Q: The target is a DUF2922 domain-containing protein from Aerococcaceae: MQETLNLELLFKTEEGKTKKVTIKEPKEDVSSEVAQAALAAIVGADIFFNEDGLDPYAQATGARYVRRAVQDIYQVQA

The starting antibody Fv, numbered sequentially along each chain, is: VH: QVQLVQSGAEVKKPGASVKVSCKASGYTFLFYLLHWVRQAPGQGLEWMGYIIPILGAAKYNEKFRGKATMTSDTSASTAYMELSSLRSDDTAVYYCARFSPPPWTLAYWGQGTTVTVSS VL: DIVMTQSPSTLSASVGDRVTITCKASQDIGNDLAWYQQKPGKAPKLLISDASSLESGVPSRFSGSGSGTEFTLTISSLQPDDFATYFCQQYYRGASTFGQGTKLEIK

Predicted starting complex, target first:
Amino acid sequence: MQETLNLELLFKTEEGKTKKVTIKEPKEDVSSEVAQAALAAIVGADIFFNEDGLDPYAQATGARYVRRAVQDIYQVQA
Amino acid sequence: QVQLVQSGAEVKKPGASVKVSCKASGYTFLFYLLHWVRQAPGQGLEWMGYIIPILGAAKYNEKFRGKATMTSDTSASTAYMELSSLRSDDTAVYYCARFSPPPWTLAYWGQGTTVTVSS
Amino acid sequence: DIVMTQSPSTLSASVGDRVTITCKASQDIGNDLAWYQQKPGKAPKLLISDASSLESGVPSRFSGSGSGTEFTLTISSLQPDDFATYFCQQYYRGASTFGQGTKLEIK
Repeated sequence: MQETLNLELLFKTEEGKTKKVTIKEPKEDVSSEVAQAALAAIVGADIFFNEDGLDPYAQATGARYVRRAVQDIYQVQA
Repeated sequence: QVQLVQSGAEVKKPGASVKVSCKASGYTFLFYLLHWVRQAPGQGLEWMGYIIPILGAAKYNEKFRGKATMTSDTSASTAYMELSSLRSDDTAVYYCARFSPPPWTLAYWGQGTTVTVSS
Repeated sequence: DIVMTQSPSTLSASVGDRVTITCKASQDIGNDLAWYQQKPGKAPKLLISDASSLESGVPSRFSGSGSGTEFTLTISSLQPDDFATYFCQQYYRGASTFGQGTKLEIK
């Protein structure tokens, strides 16, 4: 069984869609305070615009660890 | 413990460029802005801007747009600032500093890098 | 840009004096103001955040007050270690501007 761990920073875009920033192989000890700091920095920078001139990081909505596990039932041999 | 260690003093001629480094330790580099602040001899502090390591993007004080380029190397926990087309009035001590949100204050400072521009 | 104006530029005082340094903002910045102390050849040291919140390890003789456009740093009983240059910093909406500094000298 293969496992991966990601850290996701979550945002609402200016048009109300979900945007996330994914950090692969994160440290597992990121505190709520550190996560809030990172979210606030991205929202507060106010320098990002998509192709339509809208801010993709208008509002922070959270941060989370995401674990995924894959168990292969069958693999084709070369 | 949070530490910011900057590269050593530089002496440059007008028209040259310089790249100052700021190596961070004691915290997760990716998640914190690093600010650059300069202080000319006998003068006050001037905020130059900051790098956002997680996005690889920077916000600049307009005074330094085109003069300064701020970058980072997350694998080395290091921020860089390159100053181009140096003039004698770029002579200053250049500091990196980490903010502590909230509030957006500069609680941790590097030791400073003296850049001297003289002909 | 938000301009921060400090007064006085230089202040002469004796040990034991009460001193007050003022910083004015060119627009309303709420409480988004910090005070720093800097000694020659050293990086600035953060003293006060959010106009009035004293940083850990900073002596209680330091205090900050104000909101909006006018802010003060007060040292209630000046000690020898307090002779330094003091800067205010605004950080309204993430951008920063420093005041020009106030040099506190021994009389």

A: All structures and binding effects here are computed, not measured.

Q: The first trial is heavy-chain I54→Y. In CDR-H2, the isoleucine rests against target L9, I23 and I42. Is tyrosine predicted to harm or help the complex?

A: To harm it, so the starting design remains the baseline. The variant has no reliable pose, but tyrosine may be too bulky or polar for this hydrophobic patch.

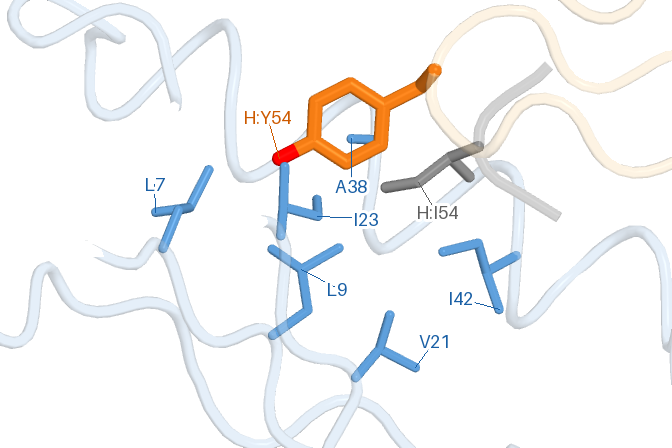
Heavy-chain I54→Y, with the old side chain gray, the new one orange, and target residues including L9, I23 and I42 blue. Dashes in these pictures mark polar contacts in a single prediction; some don't hold up in repeat predictions, and the text doesn't count them.

Q: Is heavy-chain I54→V, at the same patch, expected to bind worse than the baseline?

A: No, they're comparable, and isoleucine stays. The pose is again uncertain, though valine plausibly preserves enough of the branched, nonpolar shape.

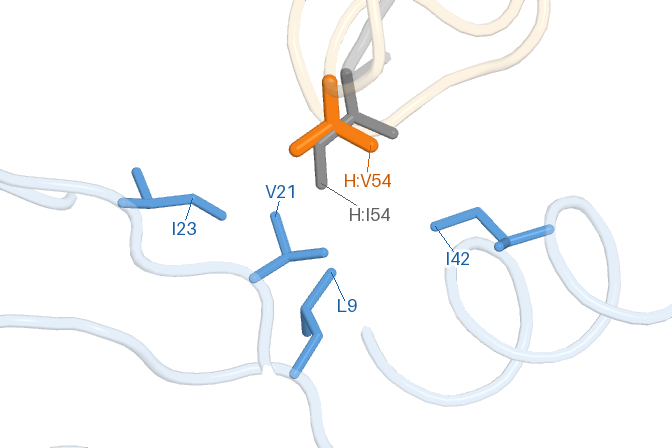
Heavy-chain I54→V with target L9, V21, I23 and I42.

Q: Heavy-chain F99, in CDR-H3, only grazes target A37 and A41. In what direction, if any, would F99→D move predicted binding?

A: Upward, making this the baseline. Aspartate has no stable target contact, and heavy-chain P101 loses target A37, so the contacts don't explain the gain.

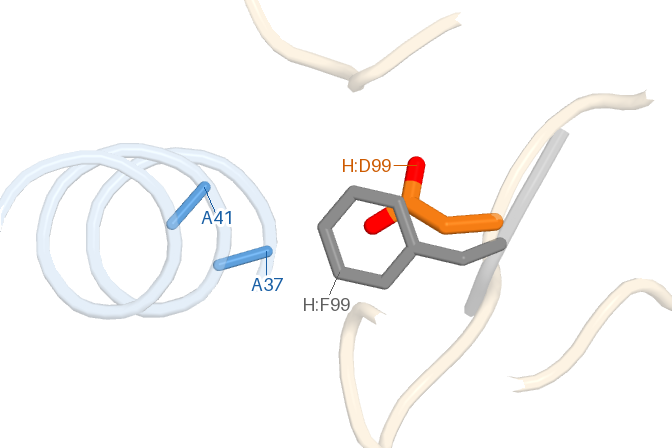
Heavy-chain F99→D with target A37 and A41.

Q: Heavy-chain Y50, in CDR-H2, brushes target G44 and A45. Should Y50→A be avoided?

A: Yes, predicted binding drops. No dependable pose emerges; perhaps the ring supports neighbouring binder loops in a way a methyl group cannot.

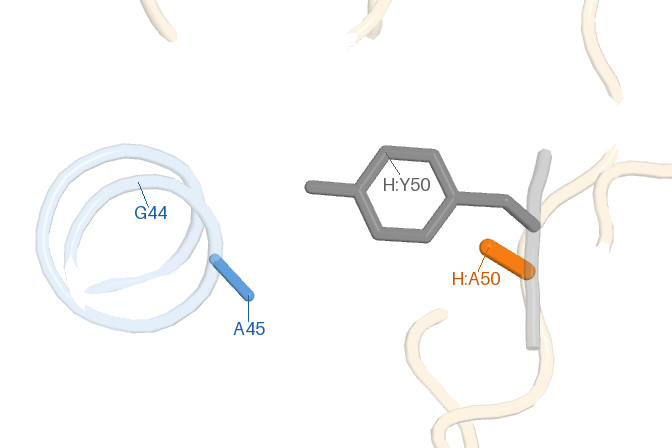
Heavy-chain Y50→A with target G44 and A45.

Q: Heavy-chain T28, in CDR-H1, just reaches target K27. Does T28→Y make a weaker binder?

A: Not weaker; it is predicted to be far stronger and becomes the baseline. Tyrosine hydrogen-bonds to the backbone of target K27 and lies against K27 and V30. Heavy-chain F31, P101 and P103 also gain contacts with target L9, A37 and A41, respectively. The longer side chain probably anchors this target loop and settles the wider interface.

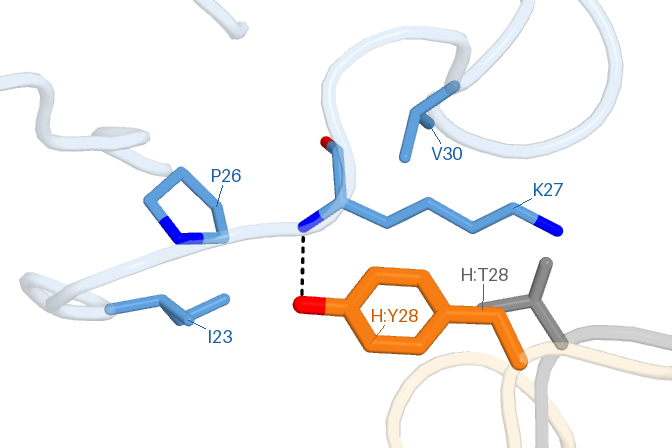
Heavy-chain T28→Y with target I23, P26, K27 and V30.

Q: Heavy-chain W104, in CDR-H3, sits against target G44. Is W104→F harmful or helpful to the modelled complex?

A: Harmful. Phenylalanine still meets target G44, but heavy-chain P101 loses target A37. Glycine leaves the helix backbone exposed, and tryptophan's broader ring may cover it better.

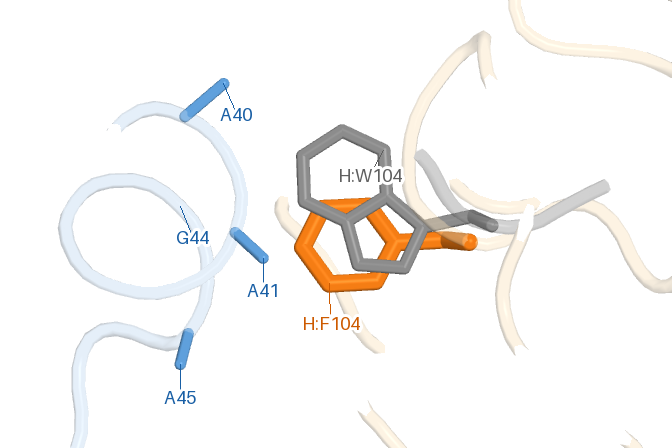
Heavy-chain W104→F with target A40, A41, G44 and A45.

Q: Heavy-chain F31, in CDR-H1, nestles among target L7, L9, I23, V30, V34 and A38. Is F31→L predicted to bind worse than the baseline?

A: No, about the same, and phenylalanine stays. Leucine keeps only target V30, V34 and A38. Meanwhile heavy-chain I54 trades target I42 for V21, and heavy-chain W104 gains target A41, which may offset the shorter reach.

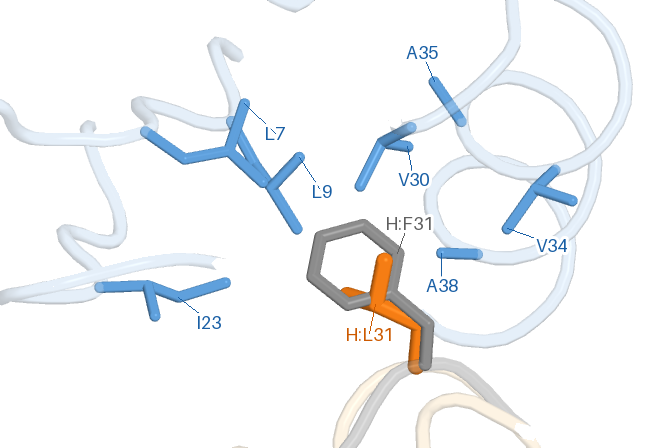
Heavy-chain F31→L with target L7, L9, I23, V30, V34 and A38.

Q: Heavy-chain I52 and A57, in CDR-H2, both touch target F48. Which way, if any, would I52→V/A57→Y move computed binding?

A: Sharply downward. The valine only skims target I42 and A45, while the tyrosine leans on target I47. Heavy-chain L55 loses target F48, and heavy-chain K59 loses both target I47 and its hydrogen bond to the A45 backbone. Disrupted packing around this target loop is the likely cause, though neither replacement can be blamed alone.

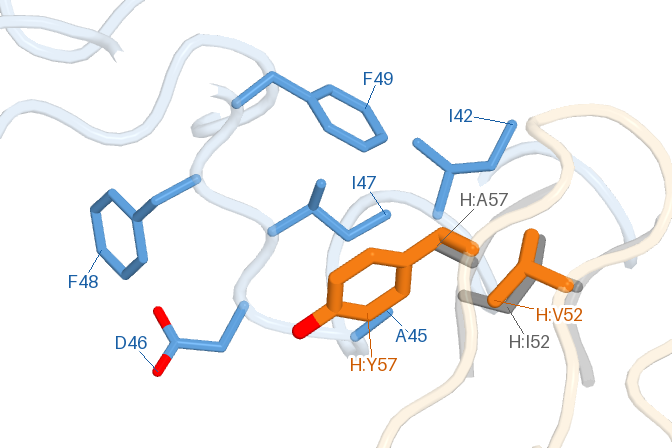
Heavy-chain I52→V/A57→Y with target I42, A45, I47 and F48.

Q: Heavy-chain L30, in CDR-H1, contacts target I23. Should L30→V be avoided?

A: Yes, modelled binding falls. Valine makes no lasting contact, although heavy-chain I54 gains target V21. One carbon shorter than leucine, valine probably cannot reach target I23.

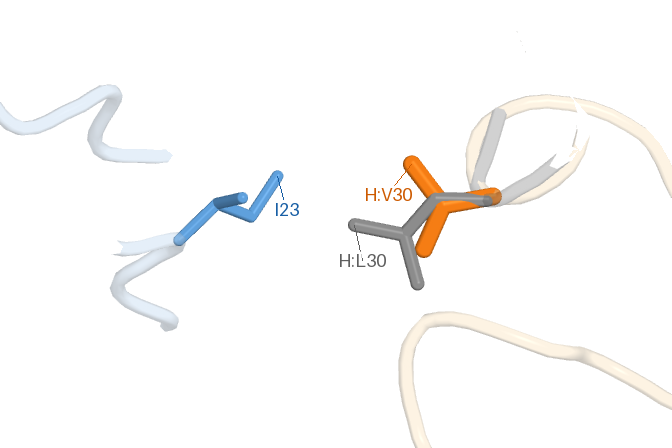
Heavy-chain L30→V with target I23.

Q: Heavy-chain P101, in CDR-H3, touches target A37, while light-chain G94, in CDR-L3, has no consistent partner. Does P101→L/G94→S weaken binding?

A: It is predicted to strengthen it, in fact, and both replacements join the baseline. Leucine spans target E33, V34 and A37, serine hydrogen-bonds to the backbone of target G44, and heavy-chain W104 gains target A41. The wider nonpolar coverage, the new bond or both could be responsible.

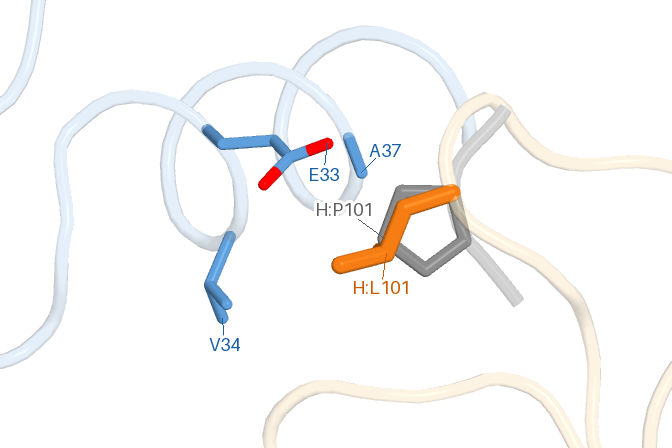
Heavy-chain P101→L with target E33, V34 and A37.

Q: Light-chain R93, in CDR-L3, makes only glancing contact with target G44. Is R93→S expected to harm or help?

A: To harm, greatly. Serine has no persistent target contact, but losing so faint a touch doesn't explain so large an effect.

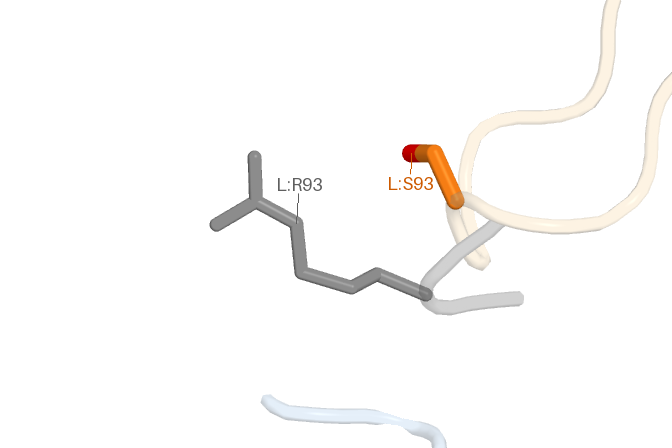
Light-chain R93→S, with no target residue near enough to draw.

Q: Heavy-chain Y32, in CDR-H1, lies against target V34. Is Y32→F worse at binding than the baseline?

A: No, the predictions are comparable, and tyrosine stays. The ring still meets target V34, while heavy-chain Y50 gains target A45 and heavy-chain P103 loses target A41. The hydroxyl appears dispensable.

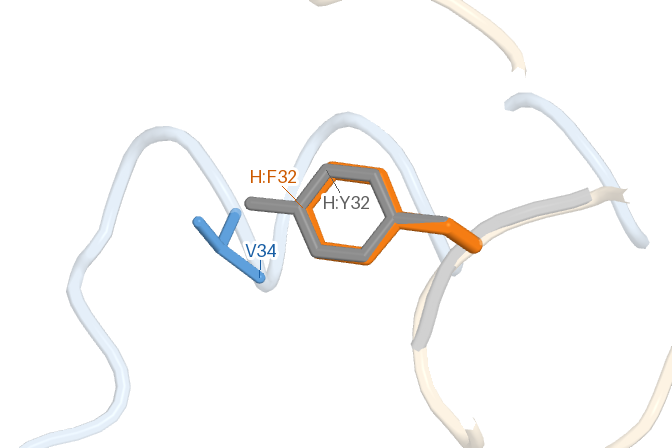
Heavy-chain Y32→F with target V34.

Q: Heavy-chain F31 occupies the hydrophobic pocket between the target's strands and helix. In what direction, if any, would F31→G move predicted binding?

A: Steeply downward. There is no trustworthy pose, but removing the side chain presumably leaves that pocket empty and may loosen CDR-H1.

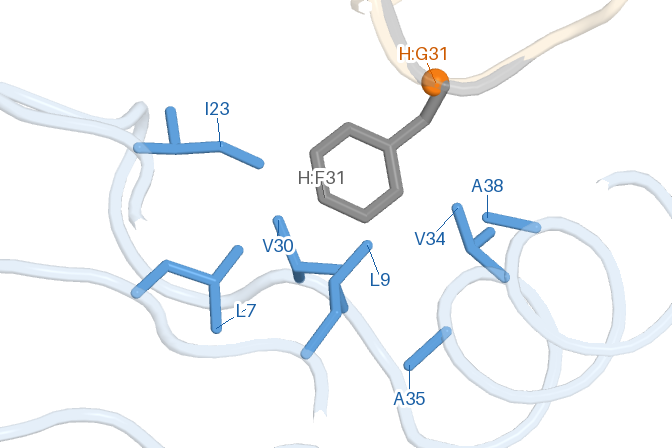
Heavy-chain F31→G laid onto the earlier design's pose, with target L7, L9, I23, V30, V34 and A38.

Q: Heavy-chain L33, in CDR-H1, rests on target A41. Should L33→P be avoided?

A: Yes, computed binding declines. Proline keeps target A41, and heavy-chain F31 and I54 gain contacts. However, heavy-chain K59 loses its hydrogen bond to target A45, and heavy-chain L101 and P103 lose target V34 and A37, respectively. Proline's constrained backbone may shift the surrounding loops.

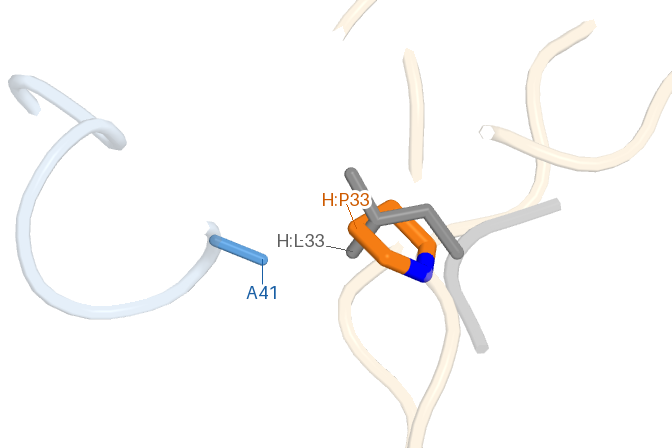
Heavy-chain L33→P with target A41.

Q: Does heavy-chain F31→E, replacing the ring that touches target L7, L9, I23 and their neighbours, make a weaker binder?

A: Yes, far weaker by prediction. The pose is unresolved, but burying a negative charge among nonpolar side chains would probably be costly.

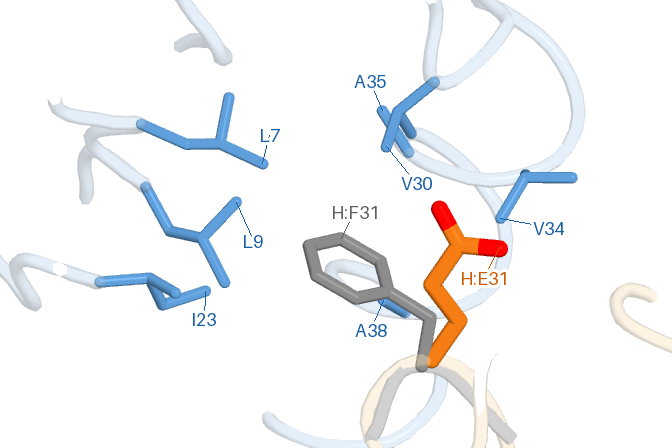
Heavy-chain F31→E laid onto the earlier design's pose, with target L7, L9, I23, V30, V34 and A38.

Q: Heavy-chain L33 contacts target A41, and light-chain R93 grazes target G44. Is L33→I/R93→Y harmful or helpful to the modelled complex?

A: Harmful. Isoleucine retains target A41, while tyrosine finds no stable partner. Altered branching or the lost positive charge could matter, but this trial cannot separate them.

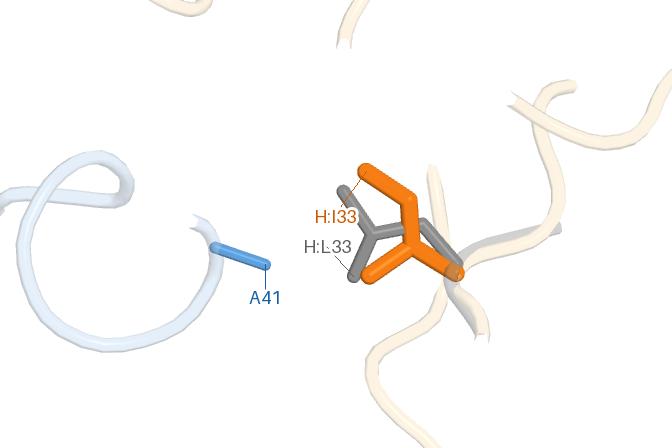
Heavy-chain L33→I with target A41.

Q: Heavy-chain Y32 touches target V34, and heavy-chain L101 covers target E33, V34 and A37. Is Y32→F/L101→Y expected to bind worse than the baseline?

A: Yes, worse. Phenylalanine meets target V34 and A37. The new tyrosine keeps target E33 and A37 and hydrogen-bonds to Q36, but gives up V34, while heavy-chain P103 loses target A37 and A41. Since Y32→F alone is neutral, the bulkier residue at 101 is the likelier cause, perhaps by displacing CDR-H3.

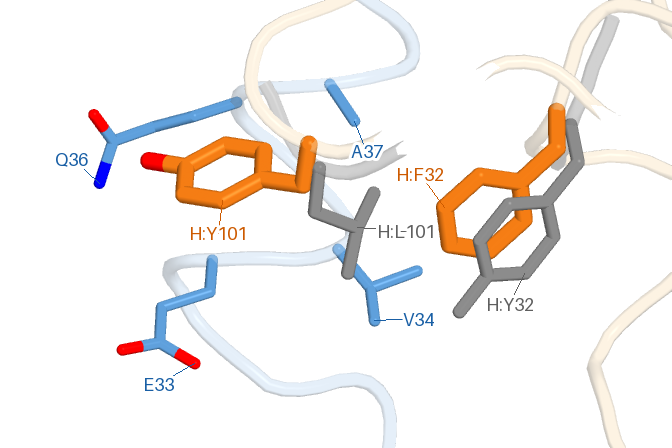
Heavy-chain Y32→F/L101→Y with target E33, V34, Q36 and A37.

Q: Which way, if any, would heavy-chain Y32→T, replacing the ring against target V34, move predicted binding?

A: Far downward. Threonine holds no contact, and heavy-chain L101 loses target V34 while heavy-chain P103 loses target A37 and A41. The ring probably both covers the helix and braces CDR-H3, which phenylalanine can also do.

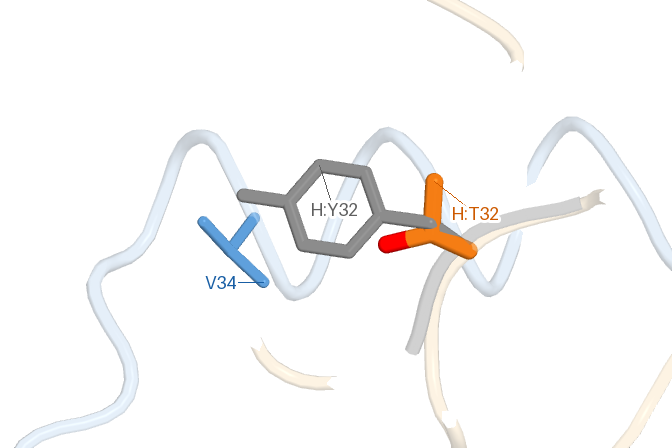
Heavy-chain Y32→T with target V34.

Q: Which design is best overall?

A: The one carrying heavy-chain T28→Y/F99→D/P101→L and light-chain G94→S. It is predicted to bind far better than the start, with a confidently modelled interface: VH: QVQLVQSGAEVKKPGASVKVSCKASGYYFLFYLLHWVRQAPGQGLEWMGYIIPILGAAKYNEKFRGKATMTSDTSASTAYMELSSLRSDDTAVYYCARDSLPPWTLAYWGQGTTVTVSS VL: DIVMTQSPSTLSASVGDRVTITCKASQDIGNDLAWYQQKPGKAPKLLISDASSLESGVPSRFSGSGSGTEFTLTISSLQPDDFATYFCQQYYRSASTFGQGTKLEIK

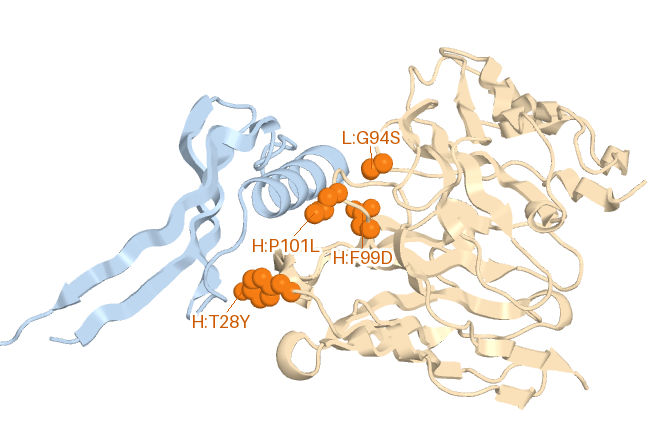
The whole final complex, target pale blue and binder pale orange, with side chains that differ from the start as orange spheres.

Q: What does this target want from a binder?

A: The predictions favor hydrophobic coverage of its strands and helix, edged by hydrogen bonds to its backbone. On the heavy chain, that means tyrosine at 28, leucine at 30 and 33, phenylalanine or leucine at 31, an aromatic ring at 32, isoleucine or valine at 54, and tryptophan at 104. Heavy-chain I52, L55, A57 and K59 hold the target loop around I47 and F48, and heavy-chain L101 is favored together with light-chain S94. Heavy-chain Y50 and D99 and light-chain R93 are preferred despite little or no direct contact.

They disfavor glycine or glutamate at heavy-chain 31, losing the ring at 32, proline at 33, tyrosine at 54 and probably at 101, and the I52→V/A57→Y pair, as well as serine at light-chain 93.